Engineer: The target is phosphoribosyl-ATP pyrophosphatase from a Rhodobiaceae bacterium: MEDHTEIINELWEIIKEKENSGDDNSYTYEILEKGIKKASQKVGEEASELIIASLAETKKEIINESADLIYHWLLLLKLSNVDPNEVFQELKKRRK

The starting minibinder is: NEELIKEIELVEELLAEAKETAARFFRKFAKLFERFGPDDKAVKAGFAIVKNYYKRRIKALEEELAELKEALQ

Structure prediction before any mutation:
């Protein structure tokens, strides 16, 4: 059975590793070091890119910008001390 | 004051990035209007959303930068 959320868990573990790495060459570490203002700006940017891609009707760009949005959303969650499972539990709660 | 200077540099970077990004997105919307027509409802709605978002983001960053620079004095 395909688990559409398995990749989220993998990315979350990578983000935690990068946060602890101190690696100035890591994009992830850079965003986390700059903090919530940078991460929130990136989420707005990637959401705008996805809007543009969807209006352009280009599947490849929709996939790329969706992936970028998801990744920066995870960085924002990390900086906000929110585990992605808390978001998934909220979605389960809304399911009737 | 070192923390204030770092925060000012961060906000200046964010402001420059937001302006450059907004300009890039507006050029992408210009191409969408050429492709779909200047009156396409979906393109107009998308443009309004992105334009207003960046207008408010840039204004907020400009205000924050002014506050930080005032605090540094």
């Amino acid at each position: 059975m395909e688990d559409h959320t398995e990749i989220i868990n993998e990315l979350w573990e990578i983000i935690k590793e990068k946060e602890n790495s101190g690696d100035d060459n890591s994009y992830t570490y850079e965003i986390l070091e700059k903090g919530i203002k940078k991460a929130s700006q990136k989420v707005g940017e990637e959401a705008s890119e996805l809007i543009i891609a969807s209006l352009a009707e280009t599947k490849k760009e929709i996939i790329n910008e969706s992936a970028d949005l998801i990744y920066h959303w995870l960085l924002l969650l990390k900086l906000s001390n929110v585990d992605p499972n808390e978001v998934f539990q909220e979605l389960k709660k809304r399911r009737k | 004051n070192e923390e204030l200077i770092k925060e000012i540099e961060l906000v200046e970077e964010l402001l420059a990035e937001a302006k450059e990004t907004a300009a890039r997105f507006f050029r992408k919307f210009a191409k969408l209007f050429e492709r779909f027509g200047p009156d396409d409802k979906a393109v107009k709605a998308g443009f309004a959303i992105v334009k207003n978002y960046y207008k408010r983001r840039i204004k907020a960053l400009e205000e924050e930068l002014a506050e930080l620079k005032e605090a540094l004095q």

Analyst: Every structure and effect here is a computed prediction, not a measurement.

Engineer: Binder Tyr54, on helix 2, grazes target Gly44, Glu45 and Ser48. If Tyr54Glu were the only edit, would binding remain the same?

Analyst: Yes, it is predicted to stay about the same. Glutamate only brushes Ser48, so the ring seems to contribute little here. The starting design remains the reference.

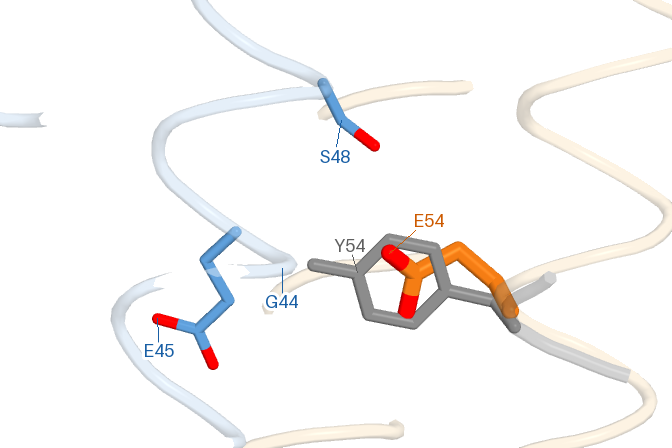
Tyr54Glu beside target Gly44, Glu45 and Ser48, with the old side chain gray, the new one orange and target residues blue. Only one of the repeated predictions is pictured each time, with dashes for its possible hydrogen bonds; only those that persist from model to model count as bonds in the text.

Engineer: Binder Glu64, on helix 2, forms a salt bridge with target Lys37. Describe how the Glu64Pro mutant binds.

Analyst: It is predicted to bind more weakly than the reference. The bridge disappears, and proline may also distort the helix.

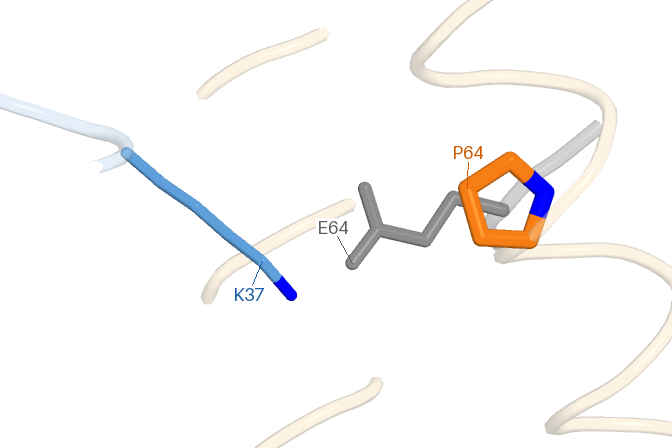
Glu64Pro beside target Lys37.

Engineer: Binder Tyr53, on helix 2, rests against target Gly44. Does Tyr53Trp help or hurt?

Analyst: It helps predicted binding, and this mutant becomes the reference. Tryptophan also lies on Gly44. Having no side chain, glycine leaves a shallow hollow that the larger ring probably covers better.

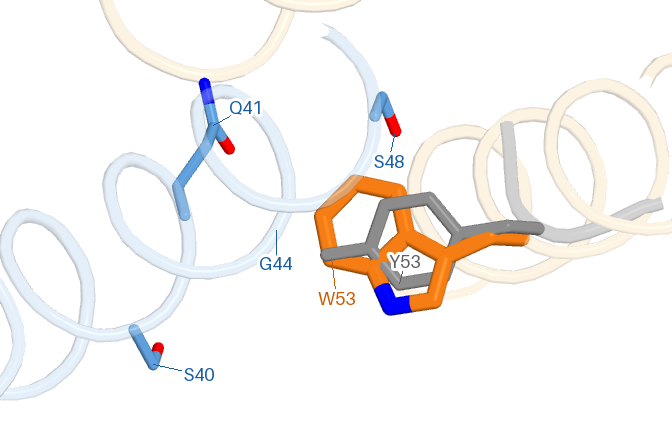
Tyr53Trp beside target Ser40, Gln41, Gly44 and Ser48.

Engineer: On helix 1, binder Val11 grazes target Lys37 and Ala18 grazes target Gln41. Binder Tyr54 brushes target Glu45 and Ser48. Weaker or stronger with Val11Trp/Ala18Thr/Tyr54Arg?

Analyst: Much weaker, by prediction. Trp11 leans on Lys37 and Thr18 hydrogen-bonds to Gln41, but Arg54 finds no lasting partner. Salt bridges from binder Arg24 to target Glu45 and binder Glu64 to Lys37 vanish. Those losses may outweigh the gains, though no single edit can be blamed.

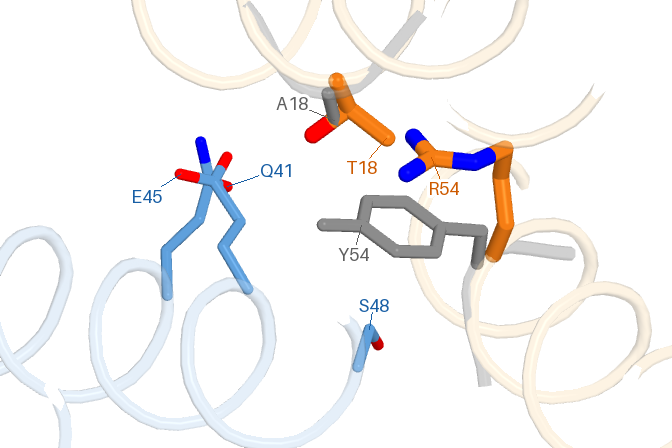
Tyr54Arg and Ala18Thr beside target Gln41, Glu45 and Ser48.

Engineer: Binder Phe36, at the end of helix 1, just reaches target Leu55. With Phe36Lys alone, would binding remain the same?

Analyst: No, it is predicted to increase. Lysine forms a salt bridge with Glu57 in a target loop, likely worth more than a glancing hydrophobic contact. The reference now carries Phe36Lys/Tyr53Trp.

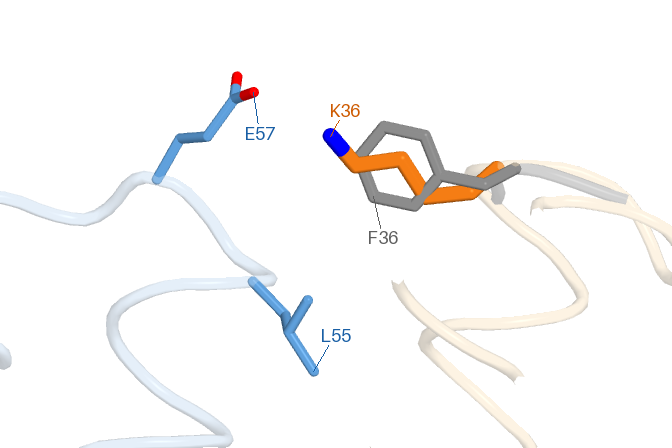
Phe36Lys beside target Leu55 and Glu57.

Engineer: Binder Glu17, on helix 1, pairs with target Lys38. How does the Glu17Asp mutant compare?

Analyst: It is modelled to bind about as the reference does, and is not kept. The shorter side chain trades the salt bridge for a hydrogen bond to target Gln41 and sits near the like charge of target Glu45. These changes may roughly cancel.

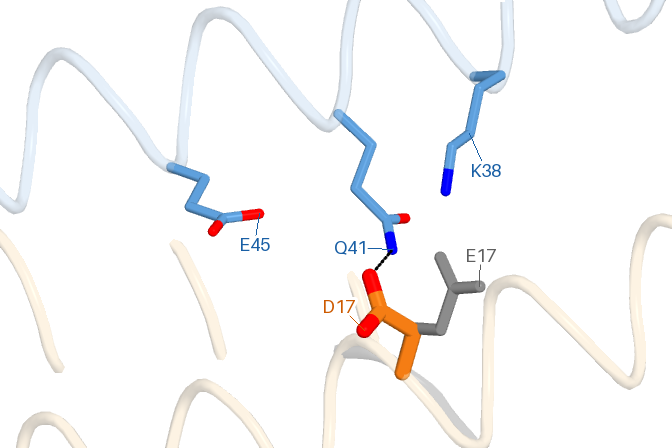
Glu17Asp beside target Lys38, Gln41 and Glu45.

Engineer: Binder Leu32, on helix 1, nestles against target Leu55 and Ala56. Does Leu32Tyr help or hurt?

Analyst: It hurts predicted binding badly. Tyrosine keeps Ala56 but leaves Leu55 for target Ile52, and binder Phe25 comes off target Glu45. The ring is probably too bulky for this hydrophobic patch.

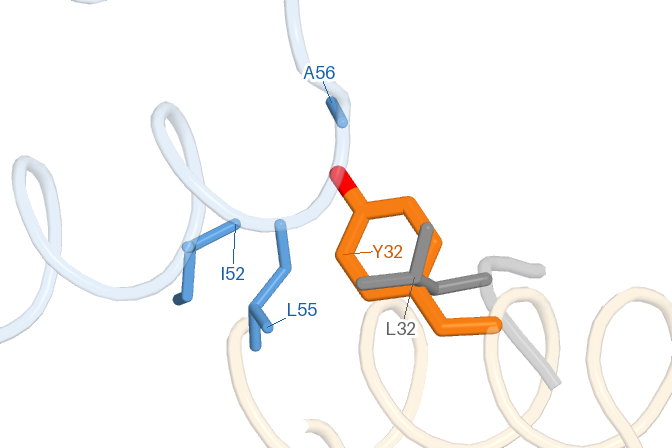
Leu32Tyr beside target Ile52, Leu55 and Ala56.

Engineer: Binder Phe29, on helix 1, covers target Ile52 and Leu55. Weaker or stronger with Phe29Leu?

Analyst: Far weaker in the prediction. Leucine holds neither residue. Binder Lys28 also loses Ile52, while target Glu45 loses its bridge to binder Arg24 and ends up near binder Glu17. Hydrophobicity apparently is not enough without the ring's reach.

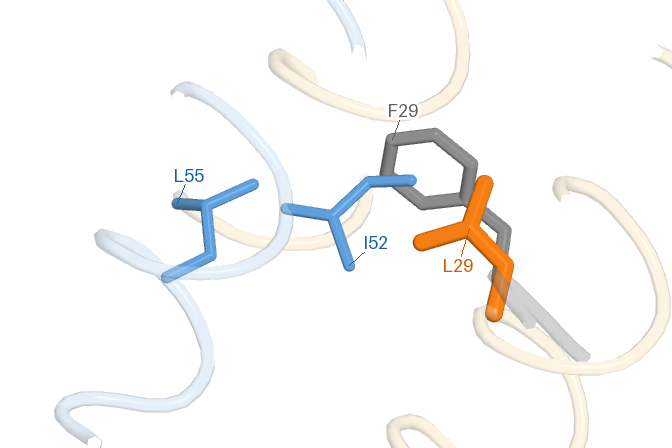
Phe29Leu beside target Ile52 and Leu55.

Engineer: Glu64Lys reverses the binder charge that pairs with target Lys37. Would binding remain the same?

Analyst: No, it is expected to decrease. The two lysines hardly meet. Since lysine suits a helix, the lost salt bridge is the simplest explanation for both this mutant and Glu64Pro.

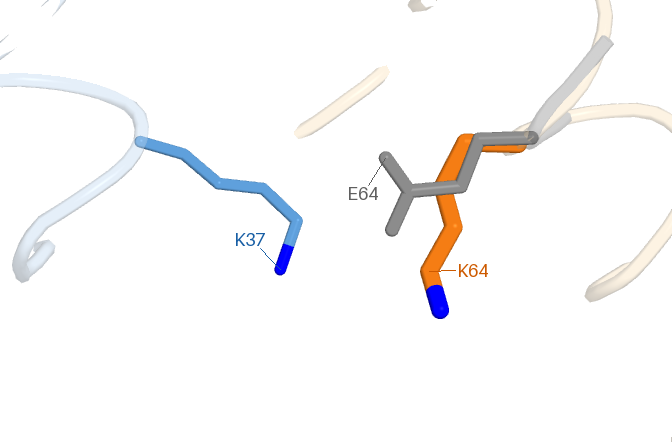
Glu64Lys beside target Lys37.

Engineer: Binder Arg24, on helix 1, bridges to target Glu45 and Glu49. Binder Arg57, on helix 2, hydrogen-bonds to target Gln41 and the backbone of Lys37, Glu64's partner. How does Arg24Phe/Arg57Glu/Glu64Gln bind?

Analyst: More weakly than the reference, as computed. Phe24 only skims Glu49, Glu57 only skims Gln41, and Gln64 offers Lys37 just a hydrogen bond. The lost charge pairs probably matter, but the edits' effects cannot be separated.

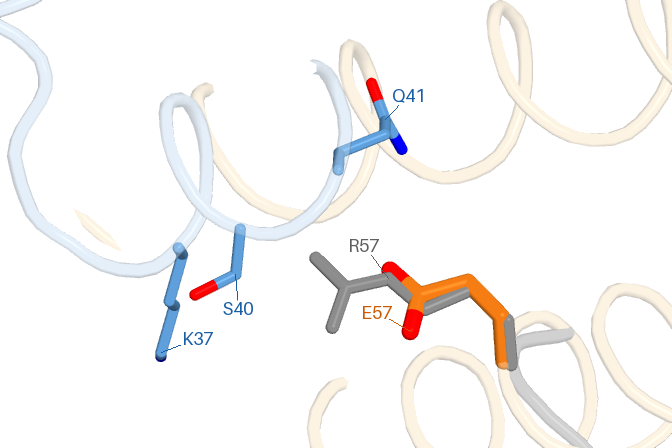
Arg57Glu beside target Lys37, Ser40 and Gln41.

Engineer: Binder Leu10, on helix 1, lies against target Lys34. Does Leu10Pro help or hurt?

Analyst: It hurts in the prediction. That contact goes, along with binder Glu7's bridge to target Lys37. Proline lacks a backbone hydrogen-bond donor and likely unsettles this stretch of helix.

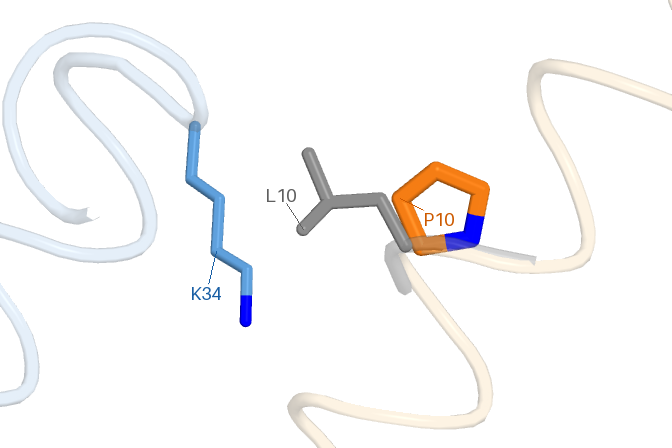
Leu10Pro beside target Lys34.

Engineer: Binder Arg35, on helix 1, lightly touches target Ala56 in the reference. Weaker or stronger with Arg35Leu?

Analyst: Neither, by prediction, so the reference stands. Leucine makes no persistent contact, suggesting that this position is peripheral.

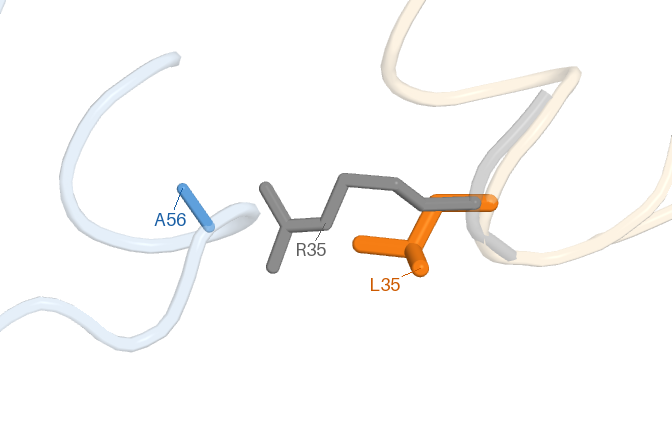
Arg35Leu beside target Ala56.

Engineer: Binder Glu13, on helix 1, pairs with target Lys34, as Glu17 and Glu64 do with target Lys38 and Lys37. With Glu13Asn/Glu17Gln/Glu64Leu, would binding remain the same?

Analyst: No, predicted binding decreases. Asn13 lets go, Gln17 hydrogen-bonds to Lys38, and Leu64 rests on Lys37. This lysine cluster seems to prefer acidic partners, though each edit's share is unknown.

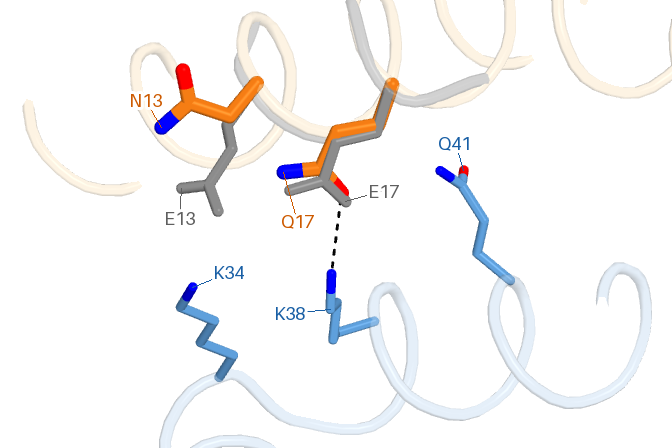
Glu17Gln and Glu13Asn beside target Lys34, Lys38 and Gln41.

Engineer: Binder Leu10 contacts target Lys34, Val11 grazes target Lys37, and Leu32 sits on target Leu55 and Ala56. Describe how Leu10Tyr/Val11Asp/Leu32Met binds.

Analyst: It is modelled to bind more weakly than the reference. Tyr10 lies along target Lys34 and Lys37 and hydrogen-bonds to the target backbone, Asp11 bridges to Lys37, and binder Arg57 gains a hydrogen bond to target Ser40. However, Met32 misses Ala56 and binder Glu7 loses Lys37. The contacts alone don't explain the decline.

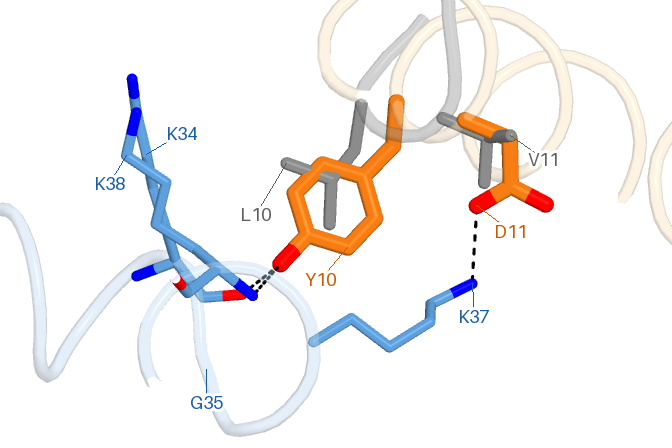
Leu10Tyr and Val11Asp beside target Lys34, Gly35, Lys37 and Lys38.

Engineer: Binder Phe25, on helix 1, sits among target Glu45, Ser48, Glu49 and Ile52. Pro38, in the binder's loop, has no stable target contact, and Arg57 hydrogen-bonds to target Gln41 and the Lys37 backbone. Weaker or stronger with Phe25His/Pro38Thr/Arg57Trp?

Analyst: Stronger, by prediction, making this the reference. His25 keeps those neighbours and adds a hydrogen bond to Glu49. Trp57 covers target Ser40 and Gln41, hydrogen-bonding to the latter, while Thr38 stays unengaged. Binder Lys36 gains a hydrogen bond to the target's Leu55 backbone, and binder Tyr54 settles on Glu45, which loses its bridge to Arg24. Rings that both pack and hydrogen-bond may explain the gain, but no edit is isolated.

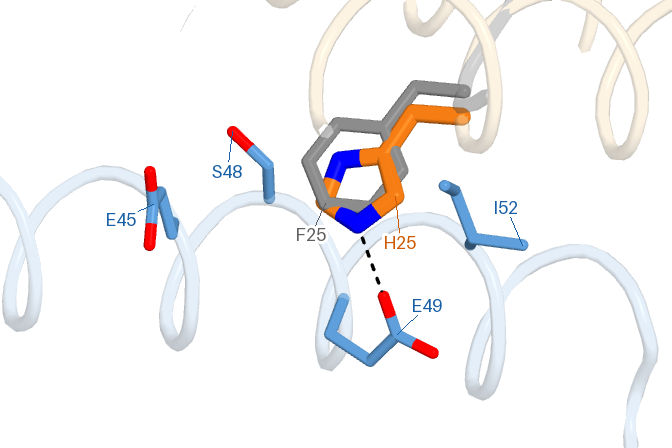
Phe25His beside target Glu45, Ser48, Glu49 and Ile52.

Engineer: Binder Leu14, on helix 1, tucks against target Lys37, Lys38 and Gln41. Binder Lys36 holds target Glu57 and Leu55, and Val43, on binder helix 2, grazes Leu55. How does Leu14Ser/Lys36Met/Val43Phe compare: would binding remain the same?

Analyst: No, it is predicted to fall sharply. Ser14 keeps only a backbone hydrogen bond to Gln41, and Met36 and Phe43 make no lasting contact. Binder Glu7 loses target Lys37 and binder His25 loses target Glu45, although binder Glu17 picks up target Lys42 and Glu45. Loosening two distant parts of helix 1 together is a plausible cause.

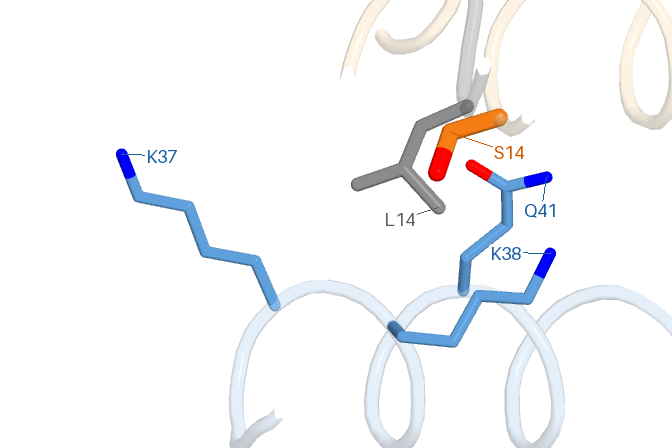
Leu14Ser beside target Lys37, Lys38 and Gln41.

Engineer: Which design is best overall?

Analyst: Phe25His/Phe36Lys/Pro38Thr/Tyr53Trp/Arg57Trp, which is predicted to bind far better than the start, with a confidently modelled interface: NEELIKEIELVEELLAEAKETAARHFRKFAKLFERKGTDDKAVKAGFAIVKNWYKRWIKALEEELAELKEALQ

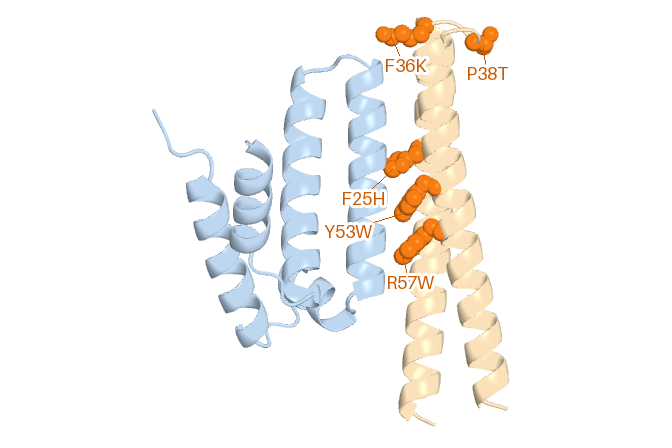
The final complex, with the target pale blue, the binder pale orange and side chains that differ from the start as orange spheres.

Engineer: What does this target want from a binder?

Analyst: The predictions favor acids facing target Lys34, Lys37 and Lys38. Binder Glu64 is the clearest case, joined by Glu7, Glu13 and the more tolerant Glu17, with Leu10 and Leu14 lying along the lysines.

In the middle, they favor rings: binder Trp53 over target Gly44 and, on evidence from a combined mutant only, binder His25 and Trp57 at target Glu49 and Gln41. Binder Arg24 and Lys28 supply positive charge for Glu49.

The target's hydrophobic patch of Ile52, Leu55 and Ala56 is best served by binder Phe29 and Leu32, with Lys36 reaching target Glu57 beyond it. Binder positions 35 and 54 each tolerate the single edit tried.

The predictions disfavor helical prolines, a smaller side chain at binder position 29, a bulky ring at 32, and removing the acid at 64. Added contacts are no guarantee of improvement when established ones are displaced.